# Side-chain swaps in an antibody Fv against isomaltosyltransferase

The starting design is an antibody Fv that sits on loops and strands of isomaltosyltransferase (ctsY) from Sporosarcina globispora. Nothing here is measured: every structure and every effect on binding is computed.

Target sequence: VEYEAEFGVQSGVSTNTNHAGYTGTGFVDGFETLGDNVAFDVSVKAAGTYTMKVRYSSGAGNGSRAIYVNNTKVTDLALPQTTSWDTWGTATFSVSLSTGLNTVKVSYDGTSSLGINFDNIAIV

Starting design: VH: QVQLQESGPGLVKPSETLSLTCTVSGFSITRYYVHWVRQAPGKGLEWLGVIWTYGDTDYNTPFTSRLTISVDTSKNQFSLKLSSVTAADTAVYYCARQWQGVSYGPFDYWGQGTLVTVSS VL: EIVLTQSPDFQSVTPKEKVTITCRASQSIGSDLHWYQQKPDQSPKLLIKRASQSISGIPSRFSGSGSGTDFTLTINSLEAEDAATYYCHQSYRRPLTFGQGTKLEIK

Co-folded model of the target and the binder:
């Protein structure tokens, strides 16, 4: 199941379309101020450990974003440099999810770096 | 006190290489991208290229074979070299910075510019 | 390449009047259009970013509007120091491009 970034609940960020290869109708950029994020309601039938992935572009260098689940930070996700701003990479992380609805956030916090273009997040 | 300052020789002979330096201060070069833009006398602005955080570059298409942009992070200096110059390369050359929160964006601070004349 | 066409090329204006400069893009660029002022013998100065967003330190008489292909810079009560050349600039796709410029002179 894929969750498009442009359809998440955006806080301090915006949808853009100026690079090719995104899924859906666009991607999110503009992570600038601490706390800027995109949030998703992720529903699972059983509690457990899930592998999730972020599709992104980081044309200027190695970036990072914090991942929060139900308001608890779970990782600083490395987002290695992509070949260009027009190429897209994938980064994965493991996360514990509760049965039913979980709020997953991709956030710019005090350990985050660089601008990145965020396309989608998915359960693998 | 953000500052960008271009420097280099004001006169370059045809067929030689134009070489400029942009020295920056008042901001972290890991948080901004530096672009080069030129303006021929009495003409408009022409984007030359950008250098990304790790030294990768994007160049405007007409310049891809002649242009080299580089950075020396220990000196806070960006360099531009343009080979095989002609009179058409006579211009004021600017460096300008862009916040790295977006891939391409506006240039919020510019250097004062330096005139380079290509003349025999 | 995305071509930006400004109108007019030149305008002679009276202080305190409203001035409108347009920029038309050859294809849609969303809101990735910026405006600069360049006074004689000076470097460009950013006035408006992303079509309509204000810049700290820029007088409020400067405003921008538009999206897609049609953009406007407005000076709501022209002052003598606003005599300059104005450029639009797109950052939607490389190569980054500028309009040809609009020169404002005071009558």
């Amino acid at each position: 199941v894929e969750y498009e970034a442009e359809f998440g609940v955006q806080s301090g960020v915006s949808t853009n379309t100026n690079h090719a290869g995104y899924t859906g109708t666009g991607f999110v950029d503009g992570f600038e101020t601490l706390g800027d994020n995109v949030a998703f309601d992720v529903s699972v039938k059983a509690a457990g450990t899930y592998t999730m992935k972020v599709r992104y572009s980081s044309g200027a260098g190695n970036g990072s974003r914090a991942i929060y689940v139900n308001n608890t930070k779970v990782t600083d996700l490395a987002l290695p440099q992509t070949t260009s701003w027009d190429t897209w990479g994938t980064a994965t992380f493991s996360v514990s999810l509760s049965t039913g609805l979980n709020t997953v956030k991709v956030s710019y916090d005090g350990t985050s770096s660089l601008g990145i273009n965020f396309d989608n997040i998915a359960i693998v | 006190q953000v500052q960008l300052q271009e420097s280099g020789p004001g006169l370059v002979k045809p067929s030689e290489t134009l070489s400029l330096t942009c020295t920056v201060s008042g901001f972290s070069i890991t948080r901004y991208y530096v672009h080069w833009v030129r303006q021929a006398p009495g003409k408009g602005l022409e984007w030359l290229g950008v250098i990304w955080t790790y030294g990768d570059t994007d160049y405007n298409t007409p310049f891809t074979s002649r242009l080299t942009i580089s950075v020396d992070t220990s000196k806070n200096q960006f360099s531009l070299k343009l080979s095989s110059v002609t009179a058409a390369d006579t211009a004021v050359y600017y460096c300008a910075r862009q916040w790295q929160g977006v891939s391409y964006g506006p240039f919020d601070y510019w250097g004062q510019g330096t005139l380079v004349t290509v003349s025999s | 390449e995305i071509v930006l066409t400004q109108s007019p090329d030149f305008q002679s204006v009276t202080p305190k009047e409203k001035v409108t400069i347009t920029c038309r893009a050859s294809q849609s660029i969303g809101s990735d259009l910026h405006w600069y002022q360049q006074k004689p013998d000076q470097s460009p100065k950013l006035l408006i970013k992303r079509a309509s967003q204000s810049i700290s330190g820029i007088p409020s008489r400067f405003s921008g509007s538009g999206s897609g292909t049609d953009f406007t810079l407005t000076i709501n009560s022209l002052e003598a120091e606003d005599a300059a050349t104005y450029y639009c600039h797109q950052s939607y796709r490389r190569p980054l491009t500028f309009g040809q410029g609009t020169k404002l002179e005071i009558k």

Numbering runs sequentially along each chain, without an antibody scheme. Binder residues are marked VH or VL.

VH Y33 and W52 rest against target A60, with VH W52 also meeting target W85. The third VH loop spans target H19, D29, E32 and L114, while VL Y92 lies against target T17 and N18. Each variant is compared with its parent, the best design so far.

## VH D to L at position 56 and Q to N at position 100

Could these swaps cost the binder some of its grip? Yes, the predicted grip probably loosens, and the parent stays.

VH L56 touches target Q81 but cannot hydrogen-bond to it as aspartate does. The shorter VH N100 keeps its backbone bond to target G115 but loses target L114. Either loss may outweigh gains elsewhere, including a salt bridge from VL R94 to target D86.

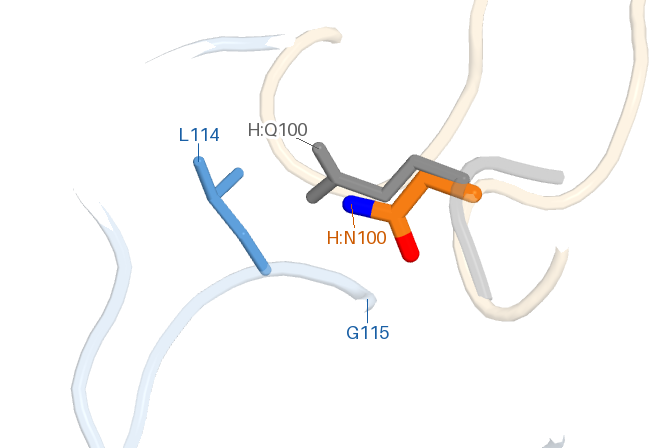
VH Q to N at position 100, with the old side chain gray, the new one orange, and target L114 and G115 blue. Throughout, dashed lines are the polar contacts of just the one model drawn; the description keeps to bonds found in a majority of the models.

## VH Q to H at position 100 and VL R to Q at position 93

Does this pair weaken or strengthen binding? Neither: predicted binding is about steady, so the parent remains.

VH H100 preserves glutamine's contact with target L114 and backbone bond to G115. VL R93 only grazes target T17, N18 and A20, so little seems lost when its replacement finds no lasting partner.

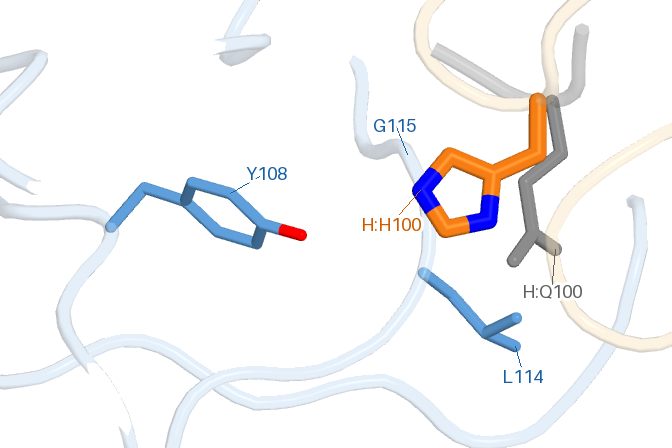
VH Q to H at position 100, beside target Y108, L114 and G115.

## VH R to W at position 31 and W to H at position 99

How would binding shift with these swaps? It is predicted to weaken greatly, and neither is kept.

In the parent, VH R31 skims target Y108 and VH W99 lies against target E32. The variant cannot be placed reliably, so its contacts offer no explanation.

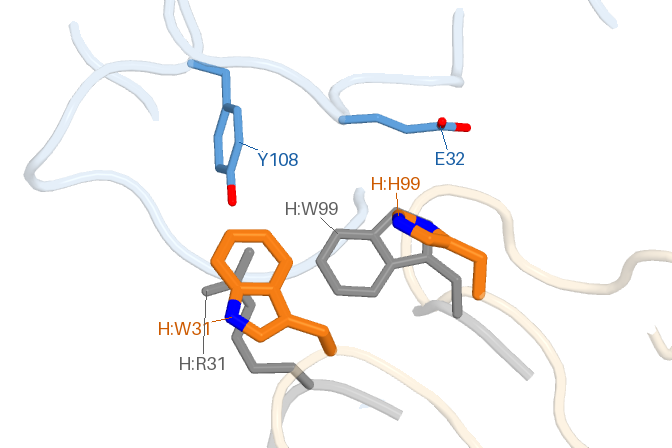
VH W to H at position 99 and R to W at position 31, with target E32 and Y108.

## VH D to Q at position 56 and Q to Y at position 100

Should we expect these swaps to boost binding? Yes, a boost is predicted, and this variant becomes the parent.

VH Q56 retains the hydrogen bond to target Q81. VH Y100 gives up the backbone bond to target G115, but nestles among target E32, Y108 and L114, hydrogen-bonding to Y108 and the L114 backbone. A ring with a polar tip plausibly suits this partly greasy, partly polar patch. Elsewhere, VH W99 gains a hydrogen bond to target E32, and VL R94 a salt bridge to target D86.

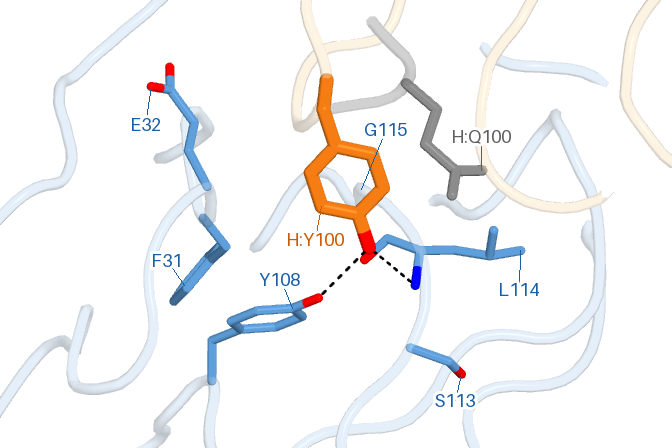
VH Q to Y at position 100, among target E32, Y108, L114 and G115.

## VH S to E at position 103

How does this swap affect the thermodynamic favourability of binding? Computed favourability falls sharply, and serine stays.

VH S103 hydrogen-bonds to target H19 and fits against both H19 and W85. The variant has no dependable modelled arrangement, but a longer, charged side chain may fit poorly beside those rings.

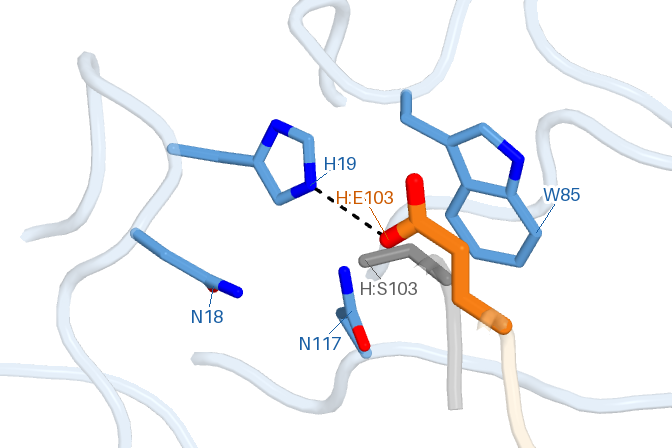
VH S to E at position 103, near target N18, H19, W85 and N117.

## VH Q to D at position 56

Could restoring aspartate loosen the grip? No, the predicted grip stays much as before, and the parent keeps VH Q56.

Both residues hydrogen-bond to target Q81, although VL Y92 loses a bond to target T17. This reversal suggests that VH Y100 supplies most of the earlier gain.

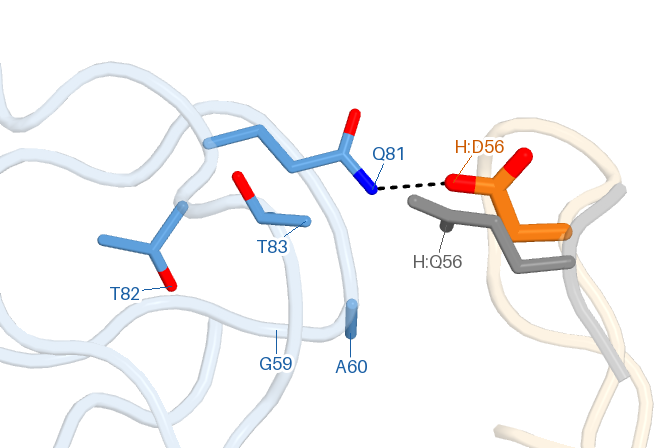
VH Q to D at position 56, near target A60, Q81 and T83.

## VH Y to S at position 54

Does this swap weaken or strengthen binding? It strengthens predicted binding, and VH S54 is carried forward.

Tyrosine leans on target G61 and Q81. Serine instead hydrogen-bonds to target Q81 and engages the target A60 backbone through both its own backbone and its hydroxyl. A small polar residue probably lets the loops meet closely enough for these bonds.

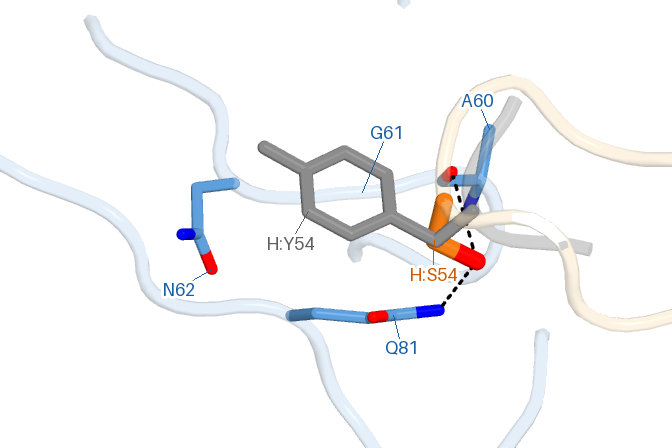
VH Y to S at position 54, beside target A60, G61, N62 and Q81.

## VH T to L at position 53 and VL D to H at position 32

How would binding shift if the binder took on this pair? Modelled binding weakens, so the parent stands.

VH L53 reaches target L114 and keeps its backbone bond to target A60, but lacks the hydroxyl through which threonine also bonds there. The hydroxyl bond from VH S54 to target A60 disappears too, as does the backbone bond from VH G101 to target G30. VL H32 bonds to target N16 just as aspartate does, which casts suspicion on the leucine without isolating it.

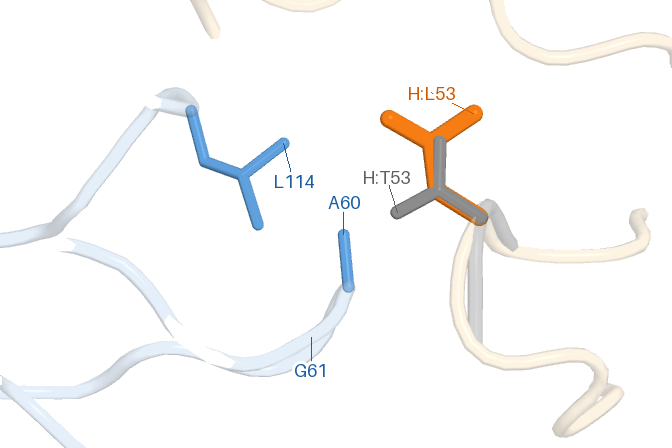
VH T to L at position 53, with target A60, G61 and L114.

## VH T to L at position 53 and V to H at position 102

Should we expect a boost from this combination? No, predicted binding probably declines, and both swaps are dropped.

Where valine only brushes target D29 and G30, VH H102 settles against them and hydrogen-bonds to D29. However, VH positions 53 and 54 again lose their hydroxyl bonds to target A60, and VH S54 and Q56 release target Q81. These losses could mask a useful ring at VH position 102.

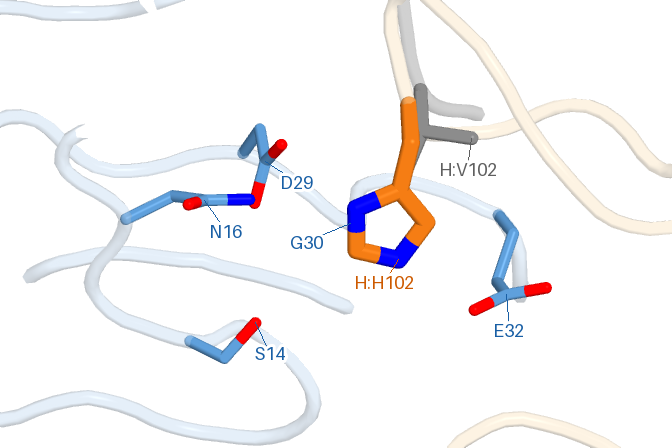
VH V to H at position 102, near target D29, G30 and E32.

## VH R to S at position 31 and V to Y at position 102

What happens to the thermodynamic favourability of binding? It goes up in the prediction, making this variant the parent.

VH Y102 covers target D29, G30 and E32 and hydrogen-bonds to E32, which also gains a salt bridge with VL K49. VH position 31 makes only glancing contact before and after. Tyrosine's greater reach is the likelier explanation, though neither swap is tested alone.

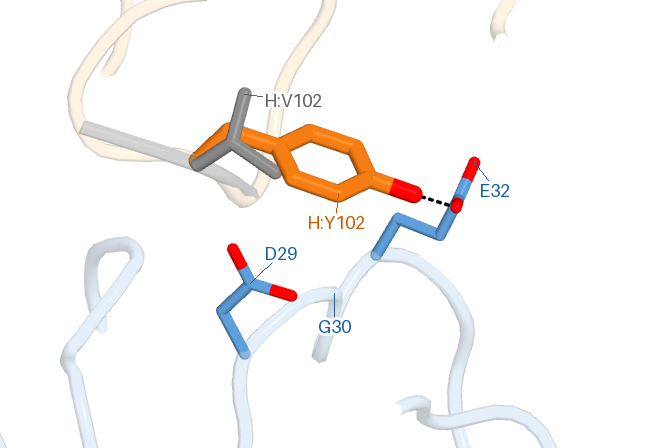
VH V to Y at position 102, with target D29, G30 and E32.

## VH S to F at position 31 and Y to W at position 100

Could these swaps cost the binder some grip? Yes, the modelled grip loosens greatly, and the parent is retained.

VH F31 finds no stable contact. VH W100 touches target E32 and bonds to its backbone, but abandons target Y108 and L114. Despite some new contacts nearby, VH T53 loses its backbone bond to target A60, and VH Y104 leaves target H19. The bulkier ring may unsettle the interface, although VH F31 could share the blame.

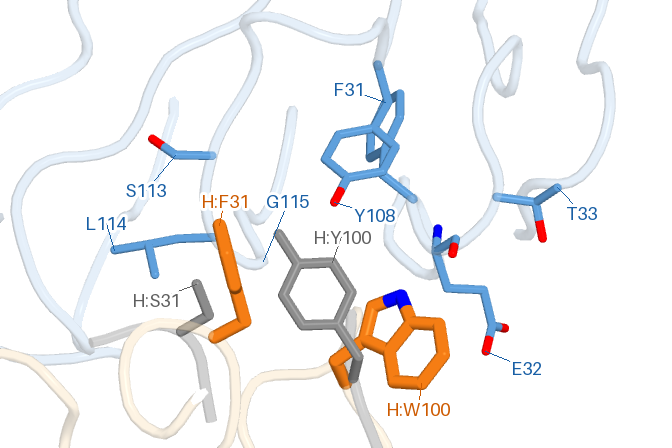
VH Y to W at position 100 and S to F at position 31, near target E32, Y108 and L114.

## VH W to R at position 52

Does arginine here weaken or strengthen binding? It weakens predicted binding severely, so tryptophan stays.

VH W52 lies against target A60 and W85. No trustworthy placement emerges for the variant, but a flexible, charged side chain is presumably a poor substitute for a broad ring on this nonpolar surface.

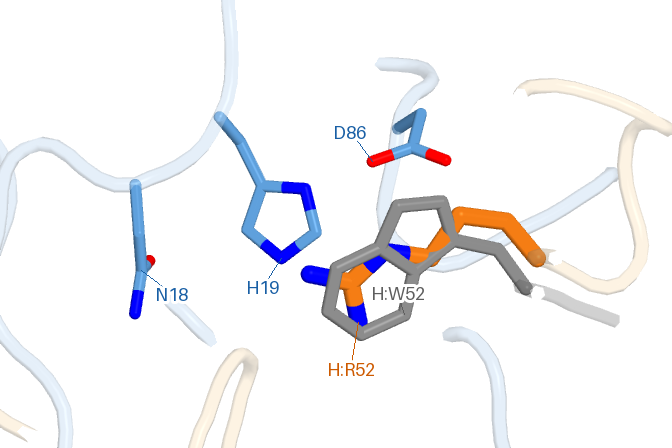
VH W to R at position 52, with the old binder laid onto the new pose near target N18, H19 and D86.

## VH Y to V at position 33 and T to M at position 53

How would binding respond to this pair? It is expected to weaken, leaving the parent in place.

VH V33 loses tyrosine's contact with target A60. VH M53 touches target A60 and L114, but the hydroxyl bonds from VH positions 53 and 54 to target A60 vanish, along with the bonds from VH S54 and Q56 to target Q81. As with leucine, added nonpolar bulk seems not to repay lost hydrogen bonds, though the missing ring may matter too.

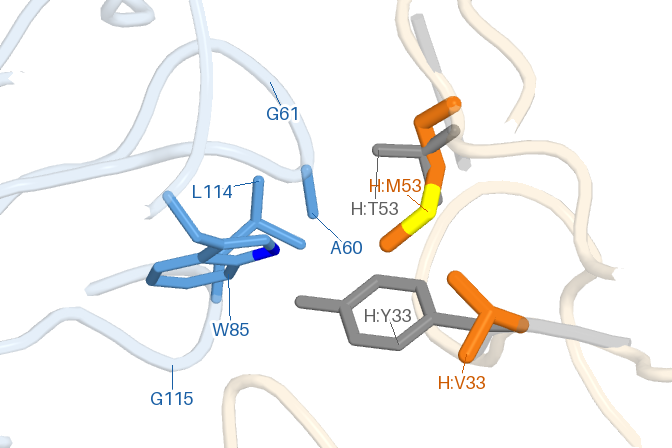
VH T to M at position 53 and Y to V at position 33, near target A60, W85 and L114.

## VH G to I at position 101 and S to V at position 103

Should we expect these swaps to boost binding? No, a steep decline is predicted, and neither is adopted.

In the parent, VH G101 pairs backbones with target G30, and VH S103 hydrogen-bonds to target H19. Branched side chains might crowd this loop, and valine lacks a hydroxyl, but the variant's placement is too uncertain to confirm either cause.

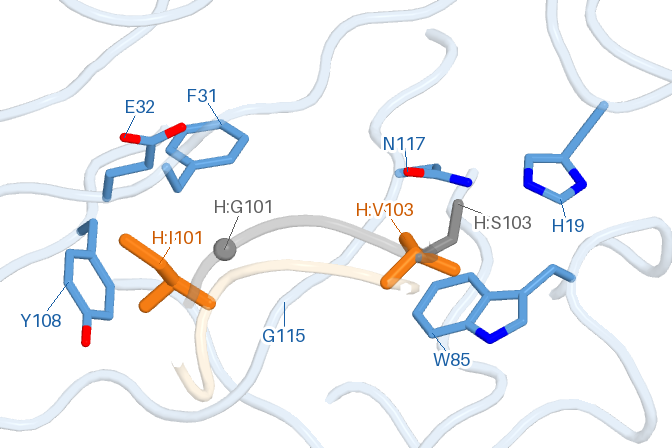
VH G to I at position 101 and S to V at position 103, near target H19, F31 and W85.

## The resulting design

The best design overall is the variant carrying VH S31, S54, Q56, Y100 and Y102, with VL unchanged. Its predicted binding is far better than the start's, and its interface is modelled with confidence.

Final sequence: VH: QVQLQESGPGLVKPSETLSLTCTVSGFSITSYYVHWVRQAPGKGLEWLGVIWTSGQTDYNTPFTSRLTISVDTSKNQFSLKLSSVTAADTAVYYCARQWYGYSYGPFDYWGQGTLVTVSS VL: EIVLTQSPDFQSVTPKEKVTITCRASQSIGSDLHWYQQKPDQSPKLLIKRASQSISGIPSRFSGSGSGTDFTLTINSLEAEDAATYYCHQSYRRPLTFGQGTKLEIK

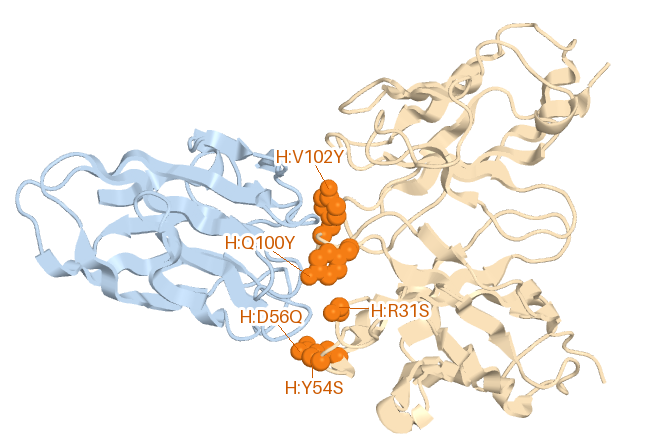
The whole final complex, with the target pale blue, the binder pale orange and side chains that differ from the start as orange spheres.

## What this target wants from a binder

Around target E32, the predictions favor rings that can also hydrogen-bond: VH W99, VH Y100 reaching target Y108 and L114, and VH Y102 covering target D29 and G30. VL K49 supplies a complementary charge.

At the target A60 backbone they favor small hydroxyl residues, VH T53 and S54, while either Q or D at VH position 56 serves target Q81. They also favor keeping aromatic VH Y33 and W52 against target A60, and compact VH G101 and S103 beside target G30 and H19. VH Y104, VL D32 and VL Y92 complete the contact along target N16 to H19.

The predictions argue against arginine at VH position 52 and glutamate at 103. Less certainly, because the swaps come in pairs, they discourage large nonpolar residues at VH position 53, aromatics at 31, valine at 33, histidine at 99, tryptophan or asparagine at 100, and branched side chains at 101 and 103.